Designing a minibinder against an Aphanomyces astaci protein

The target is the formyl transferase C-terminal domain-containing protein of Aphanomyces astaci.

Target sequence: MNMQMWRAVGETVGVMCAFASKSVMLIEMHVPSVADVAAMETHMATWTSPPRLDQVDAGSFFYDRFYNALWVRTADTKWVVVTKVQPAGRKVFTPADFANQNKLHPRTQYEFDAVLKE

Starting binder: SPFPGARLAFSGVFRDADGEPLIVNLYAEKGALSRRLQERIRRDLRRALPRASRARVVLAIQEVLERLGYEAFVWRYRRDGVTVYNVRLEPAPQ

Predicted starting complex, target first:
Amino acid sequence: MNMQMWRAVGETVGVMCAFASKSVMLIEMHVPSVADVAAMETHMATWTSPPRLDQVDAGSFFYDRFYNALWVRTADTKWVVVTKVQPAGRKVFTPADFANQNKLHPRTQYEFDAVLKE
Amino acid sequence: SPFPGARLAFSGVFRDADGEPLIVNLYAEKGALSRRLQERIRRDLRRALPRASRARVVLAIQEVLERLGYEAFVWRYRRDGVTVYNVRLEPAPQ
């Protein structure tokens, strides 16, 4: 698994990864504000206590149904918010489309995998 | 308990498709799982998880439990080099 892809995540840089054994490109993303991070992490604490966020690996993600976003953990224990993805061979999806396609639950931690190339 | 209103029903060690060890901790409301159902879940996980890559483990756990009539909410941690999946069970909507 190539963790450098998560460290290279920028505000507008596409990132190729995998989910459920299929390639997906993270198309649009941004760094959330301090206030948004505080609100989201407070919300996570209502799901599990303590949420142990310092132990959540880079590439883990959560589906935020309310704001139609994927919250992706970065290697520096911060977040990026992904607002558009493109599964291989498909059109650009919103996070809601992606979640519906993959039956993602909002209170569950999922993980992107690295796409290994030679 | 990491989940409000739930307590540990069982804990087991499993391996994913790459042979990496992992722990599944299953939490449910008191009395929600019989011993027989716990053994069924353990057996089904033991069969399913060796076919799941790391990124698919959560989906595989949810699939096993969904077939038995439960929703599963999963949080994943790494502890001392071992991946731990804390799973909250709830009855699935009708």
């Amino acid at each position: 698994m190539n963790m450098q892809m998560w460290r290279a995540v920028g505000e507008t840089v596409g990132v190729m990864c995998a989910f459920a054994s299929k390639s997906v490109m993270l198309i649009e993303m941004h760094v959330p504000s301090v206030a948004d991070v505080a609100a989201m992490e407070t919300h996570m604490a209502t799901w599990t206590s303590p949420p142990r966020l310092d132990q959540v690996d880079a590439g883990s993600f959560f589906y935020d149904r309310f704001y139609n976003a994927l919250w992706v953990r970065t290697a520096d224990t911060k977040w990026v918010v992904v607002t558009k993805v493109q599964p291989a061979g498909r059109k650009v999806f919103t996070p809601a489309d992606f979640a519906n396609q993959n039956k993602l639950h909002p209170r569950t931690q999922y993980e992107f995998d690295a796409v290994l190339k030679e | 308990s990491p989940f409000p209103g739930a307590r540990l029903a069982f804990s087991g060690v499993f391996r994913d498709a790459d042979g990496e060890p992992l722990i599944v901790n299953l939490y449910a409301e008191k009395g929600a799982l019989s011993r027989r159902l716990q053994e069924r879940i353990r057996r089904d996980l033991r069969r399913a998880l060796p076919r799941a890559s790391r990124a698919r483990v959560v989906l595989a756990i949810q699939e096993v439990l969904e077939r038995l009539g439960y929703e599963a909410f999963v949080w994943r941690y790494r502890r001392d080099g071992v991946t731990v999946y804390n799973v909250r069970l709830e009855p699935a909507p009708q």

All structures here, and all verdicts on whether a swap strengthens, weakens or preserves binding, are computed rather than measured.

1. Q: Binder F73, on strand 3, packs against target H105 and R107, while R88, on strand 4, has no steady partner. What do F73→H and R88→T do?

A: The predicted effect is negative, so the starting binder remains the working design. The variant cannot be placed reliably on the target, leaving the cause open.

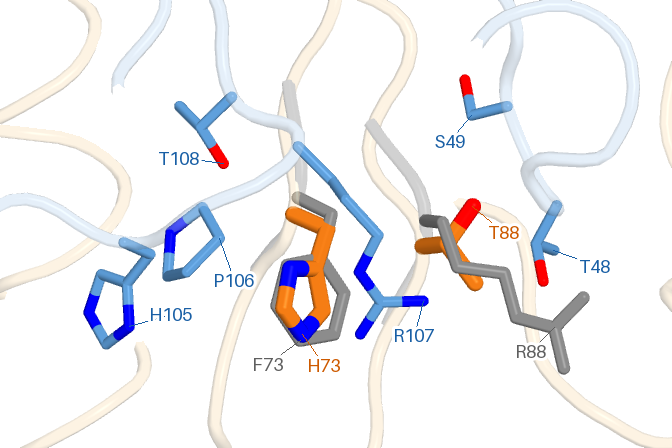
F73→H and R88→T, with old side chains gray, new ones orange, and target residues, including T48, S49, H105 and R107, blue. The close-ups each come from a single predicted structure, whose polar contacts are dashed; some don't hold up in repeat predictions, and the text doesn't count them.

2. Q: The binder's loop residue R54 forms a salt bridge with target E111, L59 on helix 2 rests against target F19 and Y110, and E71 on strand 3 grazes target H105. How do R54→Y, L59→M and E71→M fare?

A: They are predicted to be very damaging, and no convincing complex emerges. Losing the charge pair may contribute.

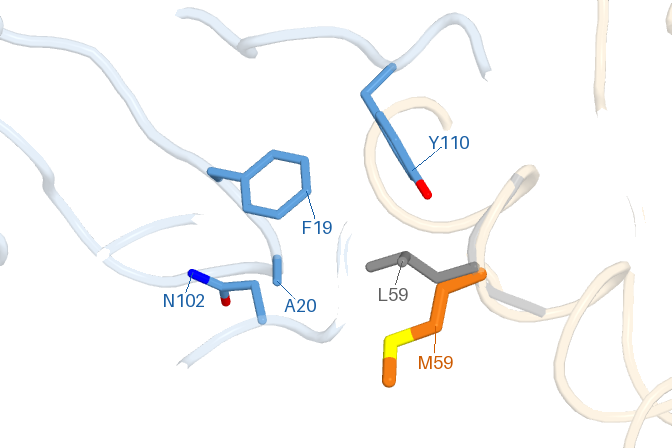
L59→M, overlaid on the earlier pose, near target F19 and Y110.

3. Q: Binder V58, on helix 2, touches target Y110, and R79, on strand 3, lies near the like-charged target R52. What about V58→Q with R79→E?

A: The predicted effect is strongly negative, with uncertain docking. Reversing the charge looks attractive on paper, but either that swap or the longer, polar glutamine could be responsible.

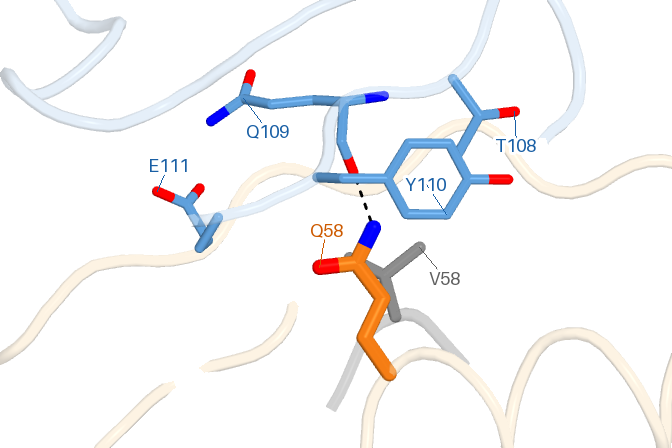
V58→Q beside target T108 through E111.

4. Q: In the binder's loops, F3 touches target T48, and R56 packs against target A20 and hydrogen-bonds to its backbone. What follows from F3→L and R56→H?

A: The pair is predicted to be highly deleterious. No dependable placement results, perhaps because histidine lacks arginine's reach.

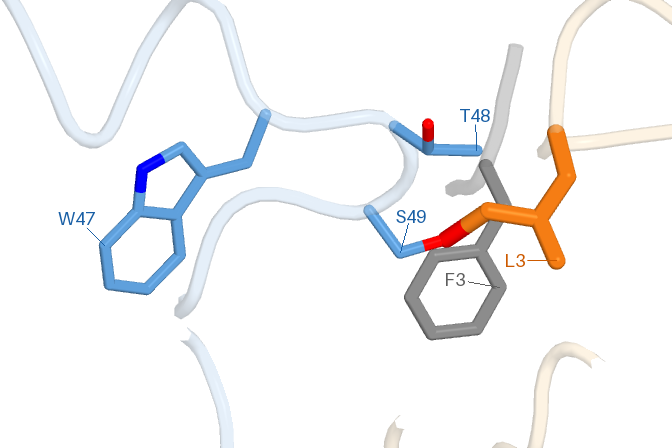
F3→L near target W47, T48 and S49.

5. Q: Binder V58 leans on target Y110, and binder R88 lacks a lasting contact. What happens with V58→T and R88→T?

A: This variant is predicted to be beneficial and becomes the working design. T58, similar in shape to valine, still meets Y110, while T88 packs against target T48 and S49 and hydrogen-bonds to S49. The binder shifts, gaining a hydrogen bond from E66 to target H105 and losing P2's backbone bond to S49, among other changes. A short hydroxyl side chain plausibly suits this target loop, though R88→T did not suffice in variant 1.

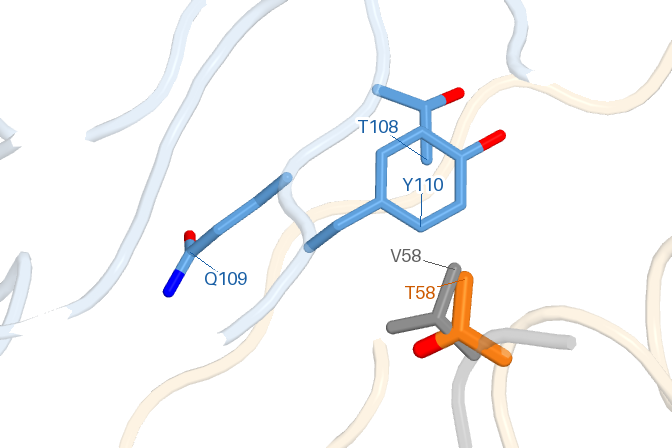
V58→T beside target T108, Q109 and Y110.

6. Q: On binder strand 3, Y77 rests against target Q55, and R78 brushes target D57. How do Y77→F and R78→S turn out?

A: The predicted effect is sharply negative. Without a trustworthy complex, the losses of a hydroxyl and a positive charge cannot be weighed separately.

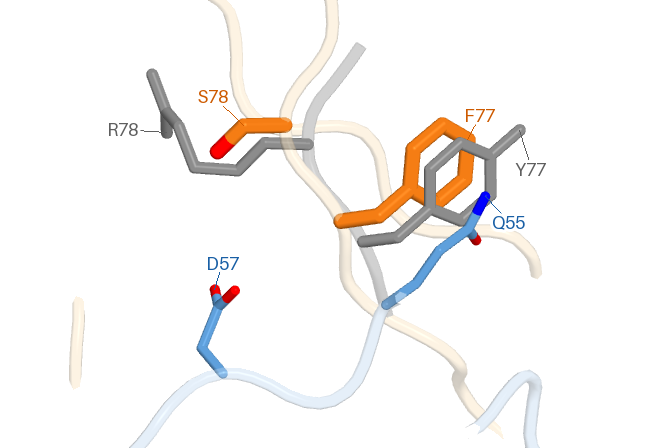
Y77→F and R78→S with target Q55 and D57.

7. Q: Binder F3 contacts target T48 and S49, E66 on helix 2 hydrogen-bonds to target H105, and F73 meets target R107. What do F3→M, E66→L and F73→Y bring?

A: Together they are predicted to be severely damaging, and the binder's position is unresolved. One possible cost is that leucine cannot keep the H105 bond.

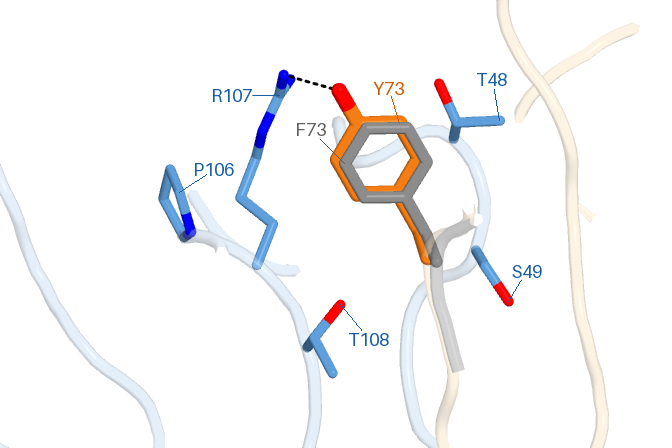
F73→Y near target T48, S49 and R107.

8. Q: With binder F3 against target T48 and S49, and binder Y77 against target Q55, what comes of F3→T and Y77→Q?

A: The predicted effect is negative. Q77 keeps touching Q55 and adds a hydrogen bond, but T3 has no stable contact. New polar bonds may not repay the removal of two aromatic rings.

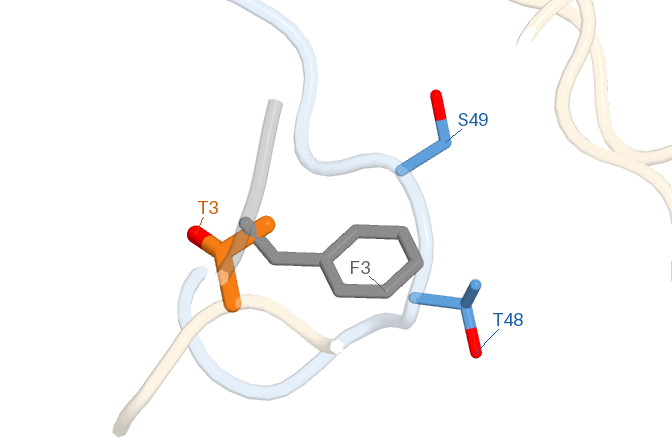
F3→T with target T48 and S49.

9. Q: On binder strand 3, V74 makes backbone bonds to target T108 and Q109, and R76 forms a salt bridge with target E111. What if V74→I and R76→G accompany F3→H, beside target T48 and S49?

A: The combination is predicted to be highly deleterious. Backbone bonds to Q109 persist, but the T108 bond and salt bridge vanish, and H3 touches only T48. Glycine is a likely culprit, removing the charge and possibly loosening the strand.

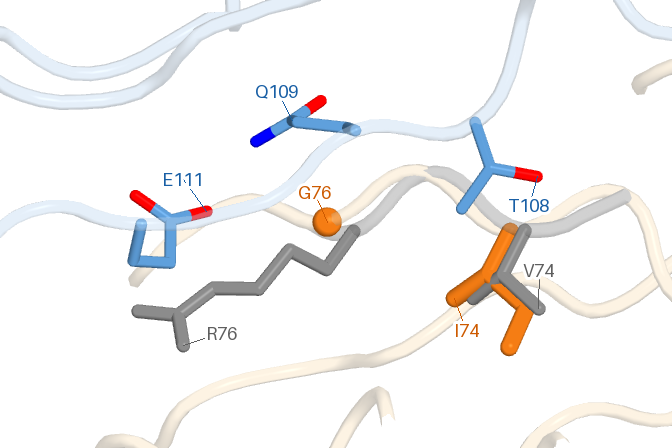
R76→G and V74→I with target T108, Q109 and E111.

10. Q: Binder W75, on strand 3, nestles among target S49, P51, R52 and Q109. How does W75→F fare with F3→L, next to target T48 and S49?

A: A strongly negative effect is predicted, with no reliable binding arrangement. The smaller ring may underfill tryptophan's site, although F3→L also appeared in variant 4 and could share the blame.

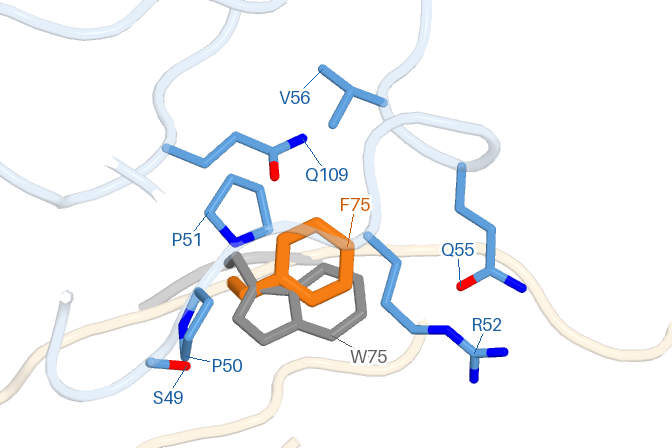
W75→F among target S49, P51, R52 and Q109.

11. Q: Binder F3 lies against target T48 and S49, and binder E66 bonds to target H105. What about F3→V and E66→A?

A: These swaps are predicted to be damaging. V3 retains only T48, and A66 has no steady partner. Shortening both side chains seems to outweigh a new salt bridge from binder R54 to target D113.

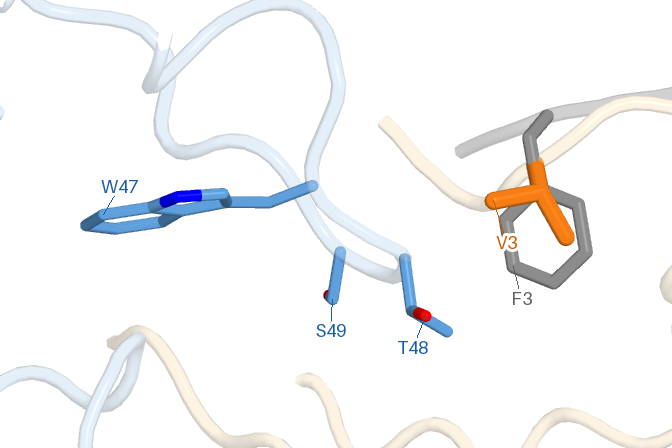
F3→V near target W47, T48 and S49.

12. Q: Binder L59 meets target F19 and Y110, while W75 sits among target S49, P51, R52 and Q109. What do L59→I and W75→L change?

A: The predicted effect is negative. I59 keeps both partners, whereas L75 touches target S49, P51 and F62 but loses R52 and Q109. This suggests that tryptophan's broad surface matters.

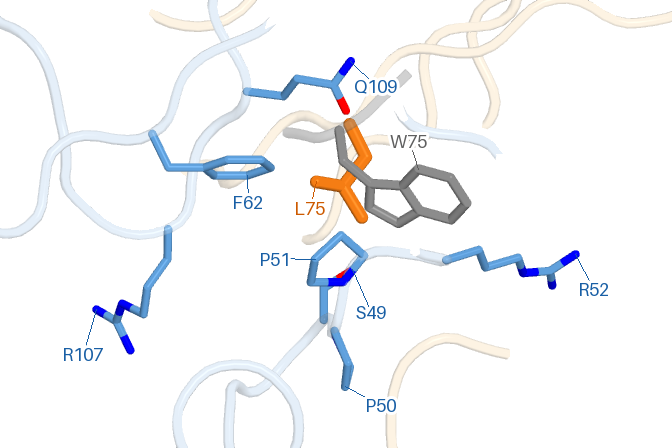
W75→L among target S49, P51, R52, F62 and Q109.

13. Q: Binder loop residues F3 and A55 touch target T48 and S49, and target A20, respectively. How do F3→E and A55→R perform?

A: They are predicted to be very deleterious, and docking is inconclusive. Charged side chains may fit these packing sites poorly, especially arginine in alanine's small space.

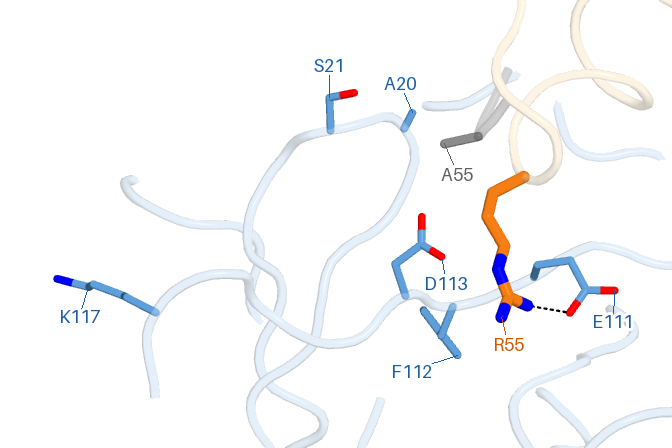
A55→R near target A20, S21, E111 and D113.

14. Q: Binder F73 rests on target R107, while N86, on strand 4, has no consistent contact. What results from F73→H and N86→D?

A: The predicted effect is positive, and both swaps enter the working design. H73 keeps R107, D86 just reaches target R52, and binder W75 trades R52 for target M44 and W47. Aspartate may offer some charge attraction to R52. F73→H also featured in variant 1, so its context appears to matter.

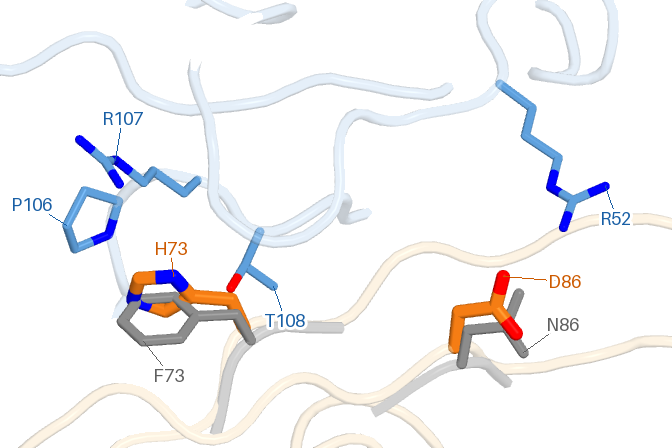
F73→H and N86→D with target R52 and R107.

15. Q: Binder Y27, on strand 2, skims target S49, and binder L59 now packs against target Y110. What do Y27→Q and L59→I do?

A: They are predicted to be neutral and are not kept. I59 preserves its contact. Q27 gains a hydrogen bond to S49 as binder T88 loses one, so the changes may cancel.

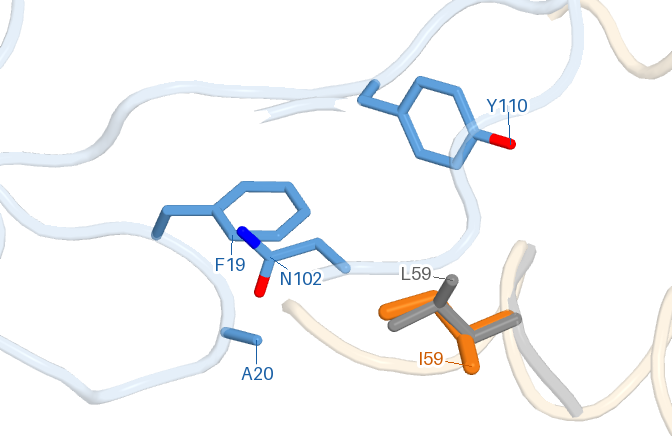
L59→I near target F19 and Y110.

16. Q: Binder F3 now lacks a steady contact, as does L8 on strand 1, while V74's backbone bonds to target T108 and Q109. What about F3→I, L8→F and V74→I?

A: The trio is predicted to be advantageous and joins the working design. I3 packs against target T48 and S49, I74 keeps both backbone bonds, and F8 has no regular target partner. Binder A72 adds a backbone bond to T108, while binder Q62 switches from T108 to target K103's backbone. Restored loop packing and extra bonding along the strand may both help, but no swap is isolated.

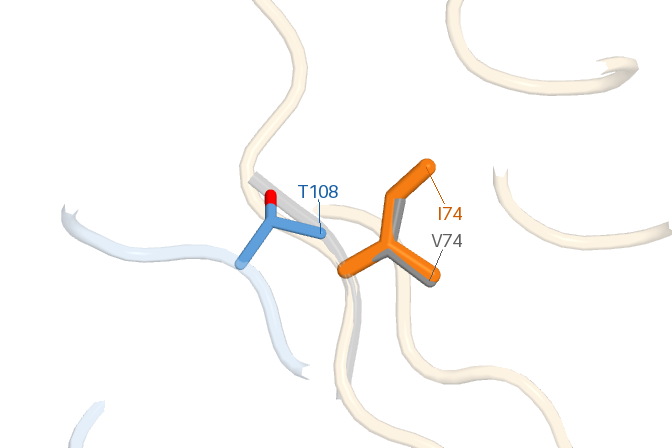
V74→I beside target T108.

17. Q: Binder I74 bonds through its backbone to target T108 and Q109, and binder R76 pairs with target E111. How do I74→Y and R76→L fare?

A: The predicted effect is markedly negative, with no credible placement. Leucine cannot form the salt bridge, and tyrosine might crowd the paired backbones.

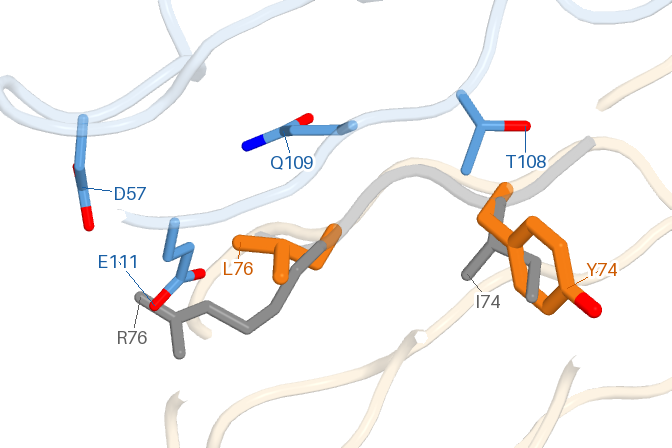
R76→L and I74→Y with target D57, T108, Q109 and E111.

18. Q: Binder loop residue A6 lightly touches target T48, and R76 holds its salt bridge to target E111. What follows from A6→I and R76→Y?

A: This variant is predicted to be deleterious. I6 packs against T48, and Y76 contacts target Q109 and hydrogen-bonds to E111, but binder Y77 and R79 lose hydrogen bonds to the target. A neutral hydroxyl probably replaces the charge pair poorly.

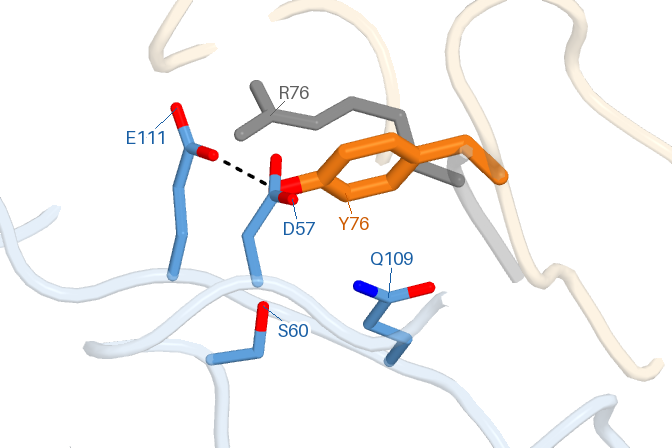
R76→Y with target D57, Q109 and E111.

The best design is variant 16, carrying F3→I, L8→F, V58→T, F73→H, V74→I, N86→D and R88→T. It is predicted to be far better than the start, with a confidently modelled interface.

Final sequence: SPIPGARFAFSGVFRDADGEPLIVNLYAEKGALSRRLQERIRRDLRRALPRASRARVTLAIQEVLERLGYEAHIWRYRRDGVTVYDVTLEPAPQ

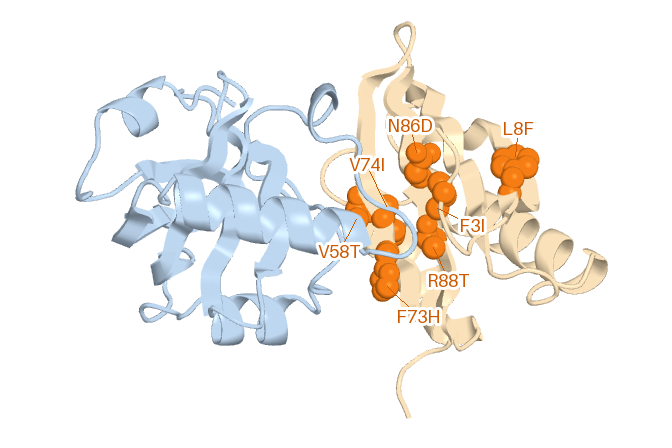
The final complex, with the target pale blue, the binder pale orange, and side chains that differ from the start as orange spheres.

The predictions favor a binder built around strand 3, whose backbone at positions 72, 74 and 76 hydrogen-bonds to target T108 and Q109. Along that strand they prefer a broad tryptophan at 75 against target M44, W47, P51 and F62, a positive arginine at 76 for target E111, and tyrosine at 77 beside target R52 and Q55.

Around this core, they favor compact threonine at binder position 58 against target Y110, and leucine at 59 against target F19 and Y110, with isoleucine apparently tolerated. Isoleucine at 3 and threonine at 88 suit target T48 and S49, while histidine at 73 and aspartate at 86 work as a pair. The predictions discourage shrinking binder W75, removing R76's charge, or putting long polar side chains at 55 and 58. Because every variant combines swaps, each single-position preference remains an inference.